Substitutions in an antibody Fv directed at a mite COX assembly protein

The starting design is an antibody Fv that sits against a largely helical surface of the COX assembly mitochondrial protein of Sarcoptes scabiei. Nothing here has been measured: all structures and changes in binding are computed predictions.

Target sequence: MPEVINHSDDDLLHRKGDPNDRSLRRIEVNVSIAKIVRERSKNVKCAEYKKAFHQCYLDHPLQMFFMCQKESRAFRDCVEKWFFDKNFNEECKEIYLKHRSEFRKTGIPQPIDFNT

Starting design: VH: QVQLVQSGAEVKKPGSSVKVSCKASGGGFGRNIDGWVRQAPGQGLEWVGSVYPNYQNTNYARKFQGRVTITADKSSNIAYMELTSLRFEDTAVYYCARPPIELNFFSDNQGEVDYEVWGQGTTVTVSS VL: QSALTQPPSASGSPGQSVTISCTGTYNDVDDIDFVSWYQQHAGKVPKLMIFEVNKRPSGVPDRFSGSKSGNTASLTVSGLQAEDEADYYCSSSVIQYLEMVFGGGTKLTVL

Co-folded model of the target and the binder:
């Protein structure tokens, strides 16, 4: 026999807000979406620059501050470029909206994968 | 000390266009978001749009979409705002403004855009 | 686009304190993240007085202070002086979108 589905199961299906709402608060944009943009920029779009900087760090562990400035700057510049990219920001917004929609439907928070 | 110097006042007819320039001088290197703000007589401040010169990224307030174009020449450090199809209600003082350098996009504790440096303003009068 | 709501006017006598509010328009709590405040005297360019809710640029007197509670930011001017008579605007931005919004402004009168 299925378990009794009471008010608590309905609460899981009707989490905070409308799952189909696509409006965004400023804090959602400035904090949540911005974090998705930054982390995916670092891990996906700028992966080669990140790897080059990390390799430089491994090659110069005691002198990284002096020896790796070029690699560090290149990595930061790459991340900055993607941070302002309109299409990439829209992609990250859609990722956020999908996660928010699923949370509002199920009440179950899902982690966001910053490596895809 | 960085200064923003704007082009002179303009008198324009309805339906025409205006292009206002904003030159940064007096030092300051690095990355800057160049903002444009207008103020009609007796009214409040209204954001028009912004450009990030490094990558020529732009965004405009919804009411100006399709009529405004903001550009920047990174090598000369001059930004431009062009507003087309002018109307009487476009009569205003137009300011360029920018934050101090050092916006941090890399970490979670990024700042926000604060217009610390303002141009002197350019009066645009739309009259027939 | 989001809107920021300010009272159209505020007033106080010299030596008193006045607080000007700035409220975001969304229903959700904590819609406002960072807020800046600008002072504009008649016929002058705006001047940044407060950034990141409560920080003062160099040269701004400490009698200007900022705070935020929930979706409302506040500018407090203590020890009110005649030269504080000006228009005050709050603002908020979204850096990755290159976006800025201003409140409607508050005319502060010193009685």
């Amino acid at each position: 026999m299925p378990e009794v589905i009471n008010h608590s199961d309905d609460d899981l299906l009707h989490r905070k807000g409308d799952p189909n709402d696509r409006s965004l608060r400023r804090i959602e944009v400035n904090v949540s979406i911005a974090k998705i943009v930054r982390e995916r920029s670092k891990n996906v779009k700028c992966a080669e620059y990140k790897k080059a900087f990390h390799q430089c760090y491994l090659d110069h562990p005691l002198q990284m501050f002096f020896m790796c400035q070029k690699e560090s700057r290149a990595f930061r510049d790459c991340v900055e470029k993607w941070f302002f990219d309109k299409n990439f920001n829209e992609e990250c917004k859609e990722i956020y909206l999908k996660h928010r929609s699923e949370f509002r439907k199920t009440g179950i928070p899902q982690p966001i994968d910053f490596n895809t | 000390q960085v200064q923003l110097v704007q082009s002179g006042a303009e008198v324009k007819k309805p339906g025409s266009s205006v292009k206002v320039s904003c030159k940064a001088s007096g030092g300051g290197f690095g990355r800057n978001i160049d903002g444009w703000v207008r103020q009609a007589p007796g009214q409040g401040l209204e954001w028009v749009g912004s450009v990030y010169p490094n990558y020529q990224n732009t965004n405009y307030a919804r009411k100006f979409q399709g009529r405004v174009t903001i550009t920047a020449d990174k090598s000369s450090n001059i930004a431009y705002m062009e507003l087309t199809s002018l109307r009487f209600e476009d009569t205003a003082v137009y300011y360029c403004a920018r934050p101090p350098i050092e916006l941090n996009f890399f970490s979670d504790n990024q700042g926000e855009v604060d217009y610390e440096v303002w141009g002197q303003g350019t009066t645009v009068t739309v009259s027939s | 686009q989001s809107a920021l709501t300010q009272p159209p006017s505020a007033s106080g006598s010299p030596g008193q304190s006045v607080t000007i509010s700035c409220t975001g328009t969304y229903n959700d709590v904590d819609d406002i993240d960072f807020v800046s405040w600008y002072q504009q005297h008649a016929g002058k360019v705006p001047k940044l007085m407060i950034f990141e809710v409560n920080k003062r640029p160099s040269g701004v007197p400490d009698r200007f202070s900022g705070s935020k509670s929930g979706n409302t930011a506040s500018l407090t001017v203590s020890g009110l002086q005649a030269e504080d008579e000006a228009d005050y605007y709050c603002s908020s931005s979204v850096i990755q979108y290159l976006e800025m919004v201003f409140g409607g402004g508050t005319k502060l009168t010193v009685l």

Residues are numbered sequentially along each chain, not by an antibody scheme. The heavy-chain loops gather around target E80 and F84, with CDR-H3 also reaching the basic target residues K35, R38 and K42. On the light-chain side, CDR-L1 lies against target R25 and R26, while CDR-L3 extends from target R26 across to F83, F84 and N89. Each mutant is built from and compared with the current lead, initially this design.

The first mutant combines heavy-chain R31Y, I33V and F106R with light-chain Y97M, and its predicted affinity is far lower. No reliable pose emerges, so only the original contacts offer clues. Heavy-chain R31 forms salt bridges with target D77 and E80, which tyrosine cannot replace. Heavy-chain F106 rests against target K42, F75, R76 and V79, where arginine would bring a positive charge close to two others. Both are plausible causes, but the other substitutions also alter side chains that touch target F84, V29 and N89.

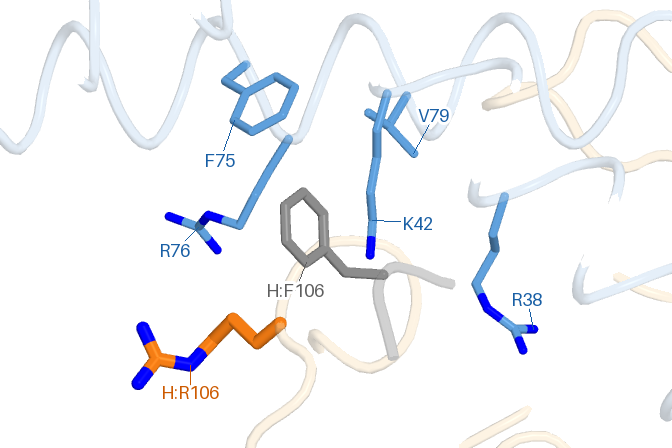
Heavy-chain F106R is laid onto the starting pose near target R38, K42, F75, R76 and V79, with the old side chain gray, the new one orange and target residues blue. The close-ups each come from a single predicted structure, whose polar contacts are dashed; only those that persist from model to model count as bonds in the text.

With heavy-chain Y55F and light-chain V29D, the modelled interface deteriorates sharply. Again the Fv cannot be placed with confidence. In the current lead, heavy-chain Y55 hydrogen-bonds to the backbone of target D77, and the backbone of light-chain V29 bonds to target R25. One substitution removes a hydroxyl and the other puts a charge in place of a hydrophobic group; this mutant alone cannot separate their effects.

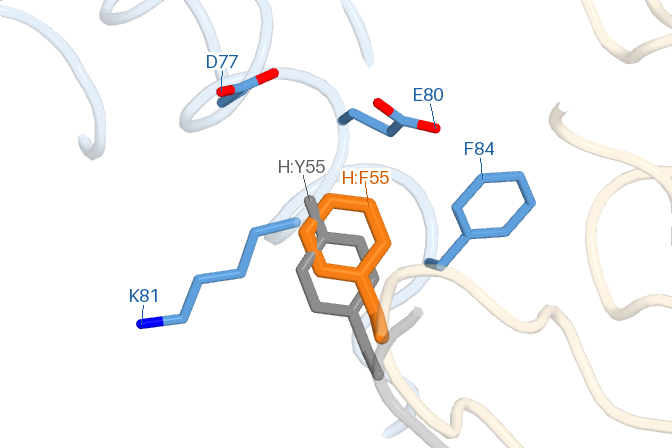
Heavy-chain Y55F is shown with target D77, E80, K81 and F84.

Light-chain L98Y, made alone, lowers predicted affinity. The leucine lies against target F84, whereas the tyrosine finds no lasting contact, and neighbouring light-chain Y97 loses its packing against target V29. The larger ring probably fits poorly here and disturbs the loop.

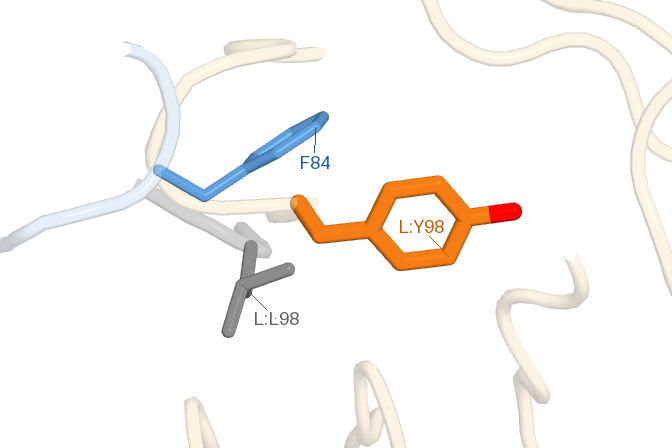
Light-chain L98Y is shown beside target F84.

Heavy-chain Y55N is next combined with light-chain D28Y, V94P and Y97F, and the modelled interface deteriorates. Heavy-chain N55 only grazes target E80 and K81, against which the tyrosine packs. Light-chain Y28 gives up packing against target R25, while light-chain F97 keeps its predecessor's contacts. Light-chain S93 and Q96 lose hydrogen bonds to target N30 and V29, perhaps because proline reshapes their loop. New bonds from heavy-chain N54 to target D77 and E80 apparently do not compensate.

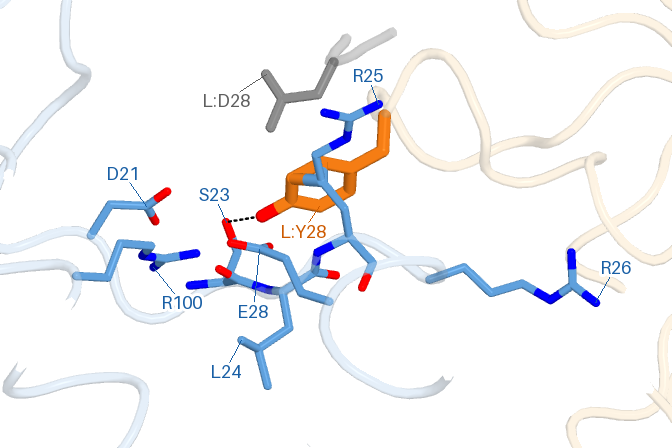
Light-chain D28Y is shown near target L24, R25 and R26.

Predicted affinity is higher when heavy-chain G111N is paired with light-chain Q96M. The methionine gives up a hydrogen bond to the backbone of target V29, but keeps contact with target F83 and N89 and adds V37. A flexible nonpolar side chain seems well suited to this partly hydrophobic patch. Heavy-chain N111 only brushes target N30 and V31, although adjacent heavy-chain Q110 gains a backbone hydrogen bond to target R38 and light-chain F34 now meets target N30. Either substitution may be responsible, and both pass into the current lead.

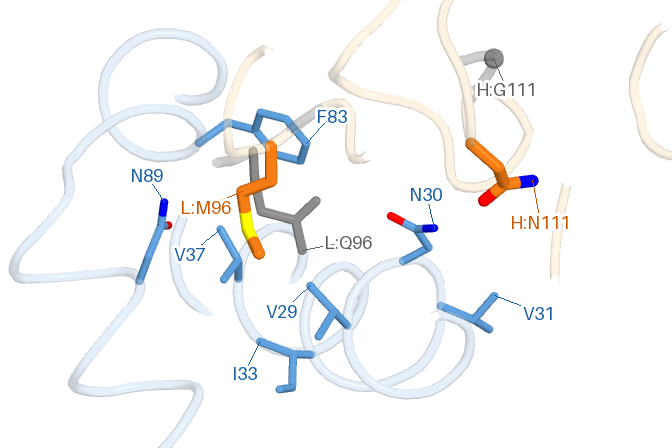
Light-chain Q96M and heavy-chain G111N are shown with target V29, N30, V31, V37, F83 and N89.

The mutant carrying heavy-chain F105Y and light-chain D28M has much lower predicted affinity. Heavy-chain F105 packs against target E80, F83 and F84, but of these the tyrosine retains only F83. The pose shifts, and heavy-chain R31 loses its salt bridge to target D77. Light-chain position 28 makes little contact on either side of this comparison, so a poorly accommodated hydroxyl is the likelier cause, though it is not tested alone.

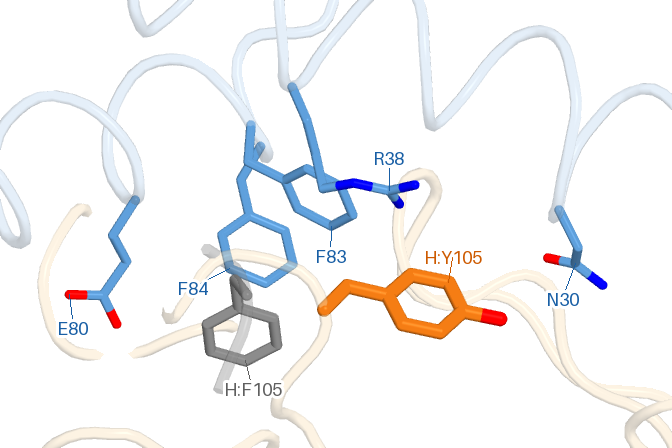
Heavy-chain F105Y is shown among target R38, E80, F83 and F84.

Heavy-chain Y55F is now made by itself, and the modelled interface improves. The hydrogen bond to the backbone of target D77 disappears, but the ring packs against D77 as well as E80 and K81. This position appears to need a ring lying along those residues more than it needs a hydroxyl. The result also casts suspicion on light-chain V29D in the earlier pair, although the background has since changed. This mutant becomes the current lead.

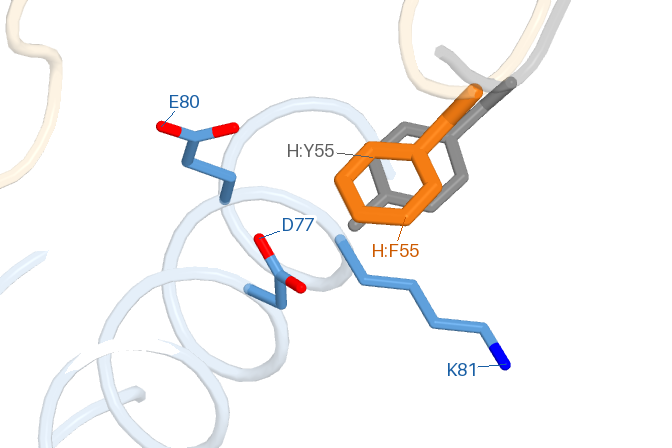
Heavy-chain Y55F is shown against target D77, E80 and K81.

Light-chain Y26E leaves predicted affinity essentially unchanged. Neither side chain holds a steady contact with the target in this comparison, so the new negative charge yields no salt bridge, even with target R26 in the vicinity. The substitution is not kept.

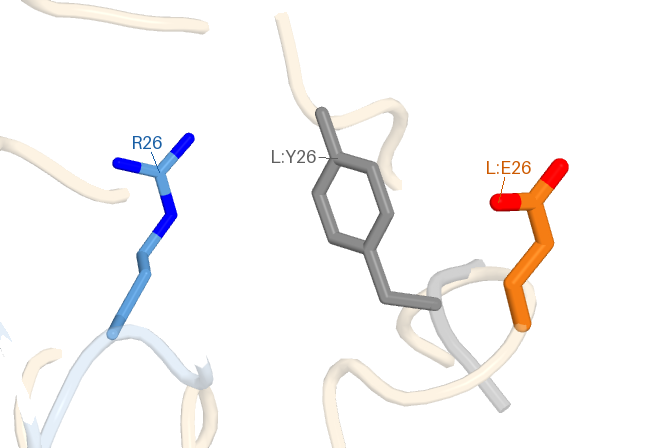
Light-chain Y26E is shown with target R26.

After heavy-chain Y52A, predicted affinity is far lower. The tyrosine hydrogen-bonds to target E80 and packs against both E80 and F84; with only a methyl group in its place, no dependable pose is found. This single substitution marks the side chain as important, though it does not distinguish the ring's contribution from the hydroxyl's.

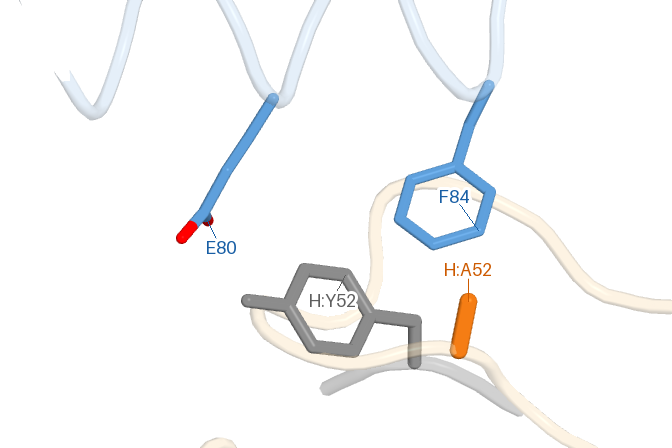
Heavy-chain Y52A is laid onto the current lead's pose beside target E80 and F84.

The modelled interface is about as good with light-chain I95V as without it. Isoleucine lightly touches target N30, F83 and F84, while valine settles against F83. Either branched hydrophobic residue seems acceptable, and the current lead retains isoleucine.

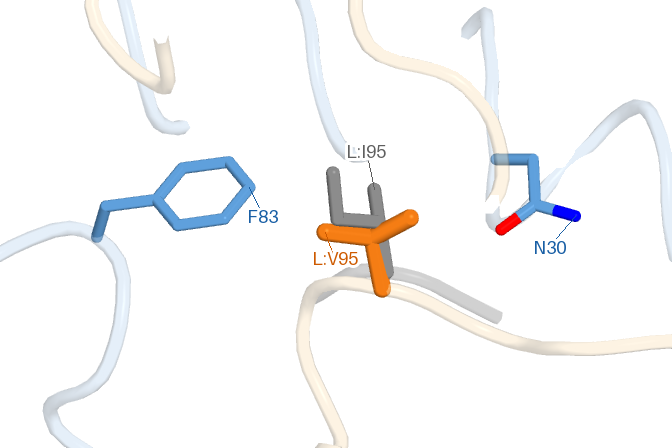
Light-chain I95V is shown near target N30 and F83.

Heavy-chain L103I together with light-chain D28N, S92T and V101I gives higher predicted affinity. The substituted residues' own contacts do not explain this. Heavy-chain position 103 loses a backbone hydrogen bond to target R76, and light-chain position 28 loses the packing against target R25 that it shows in the current lead. Light-chain T92 still rests on target R26 but no longer bonds to it, and light-chain I101 merely grazes it, as valine does. The gains lie elsewhere: light-chain D31 packs against target R25, and light-chain D33 forms a salt bridge with target R26. The substitutions may let CDR-L1 settle more favorably around these arginines. All four are carried forward.

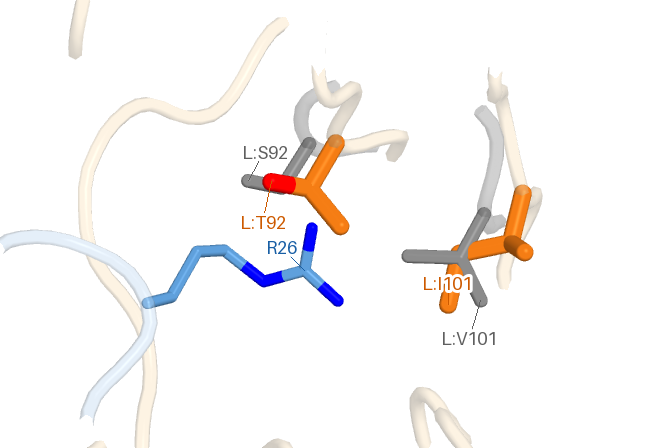
Light-chain S92T and V101I are shown with target R26.

When heavy-chain F105K and F106W are introduced together, the modelled interface deteriorates severely, and no trustworthy pose remains. Lysine might seem a partner for target E80, but it replaces a ring that also packs against target F83 and F84. Tryptophan may be too bulky for the site formed by target K42, F75, R76 and V79. Either change, or both, could account for the loss.

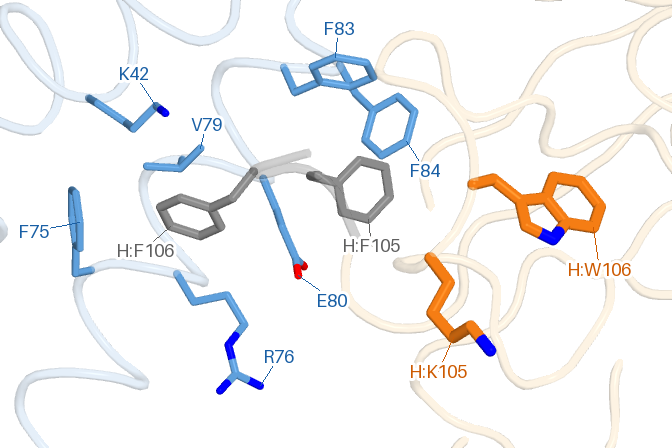
Heavy-chain F105K and F106W are laid onto the current lead's pose among target K42, F75, R76, V79, E80, F83 and F84.

Light-chain V94G with M96L lowers predicted affinity. Leucine keeps contact with target V37 and F83 and trades N89 for V29 and I33, while glycine has even less contact with the target than the lightly touching valine. Light-chain E99 gains a salt bridge to target R26, but light-chain D31 and D33 lose their hydrogen bond and salt bridge to that residue. A looser backbone or the branched leucine may rearrange CDR-L3 at the expense of CDR-L1.

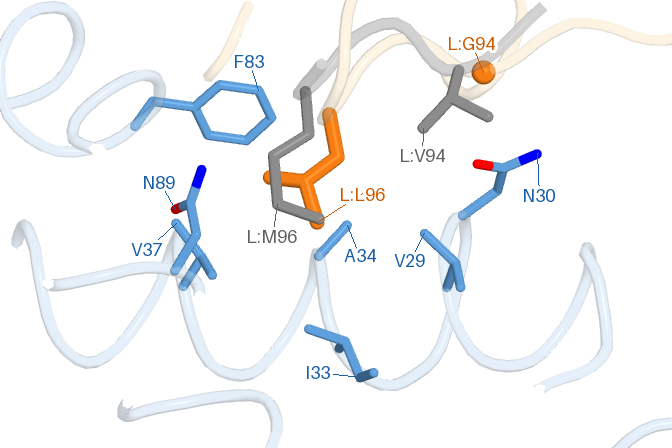
Light-chain M96L and V94G are shown with target V29, N30, I33, V37, F83 and N89.

For heavy-chain N59L with N111D, predicted affinity is much lower. Heavy-chain position 59 has no stable target contact before or after. The new aspartate packs against target N30 and forms a salt bridge with target R38, yet heavy-chain D108 loses packing against target K35, and light-chain D33 loses its salt bridge to target R26. The added charge may compete with acidic groups already in place, although an indirect effect of the leucine cannot be excluded. Neither substitution is kept.

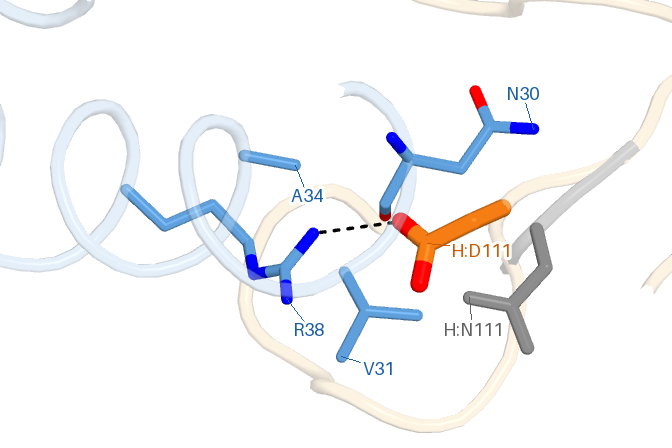
Heavy-chain N111D is shown with target N30, V31, A34 and R38.

The best design overall carries heavy-chain Y55F, L103I and G111N and light-chain D28N, S92T, Q96M and V101I. Its predicted affinity is far higher than that of the starting design, and its interface is modelled with confidence.

Final design: VH: QVQLVQSGAEVKKPGSSVKVSCKASGGGFGRNIDGWVRQAPGQGLEWVGSVYPNFQNTNYARKFQGRVTITADKSSNIAYMELTSLRFEDTAVYYCARPPIEINFFSDNQNEVDYEVWGQGTTVTVSS VL: QSALTQPPSASGSPGQSVTISCTGTYNNVDDIDFVSWYQQHAGKVPKLMIFEVNKRPSGVPDRFSGSKSGNTASLTVSGLQAEDEADYYCSTSVIMYLEMIFGGGTKLTVL

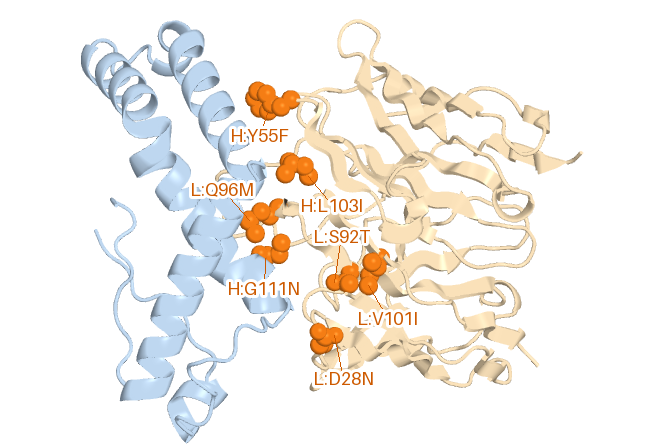
The whole final complex is shown with the target pale blue, the binder pale orange and the side chains that differ from the start as orange spheres.

Against this target, the predictions favor a cluster of aromatic rings over target residues 75 to 84: tyrosine at heavy-chain 52 and phenylalanine at heavy-chain 55, 105 and 106. Single substitutions support the first two, while the evidence for the others comes from combined mutants. Beside the rings, they favor aliphatic side chains near target V37, F83 and F84, namely isoleucine or valine at light-chain 95, methionine at 96 and leucine at 98. Complementary charges surround this core, pairing heavy-chain R31 with target D77 and E80, heavy-chain D108 with target K35 and R38, and light-chain D33 with target R26.

The predictions disfavor truncating heavy-chain Y52 or placing tyrosine at light-chain 98. With less certainty, they also disfavor charge or extra bulk at heavy-chain 105 and 106, and aspartate at light-chain 29 or heavy-chain 111. An added hydrogen bond or salt bridge does not assure higher predicted affinity, particularly when existing contacts around target R26 are lost along the way.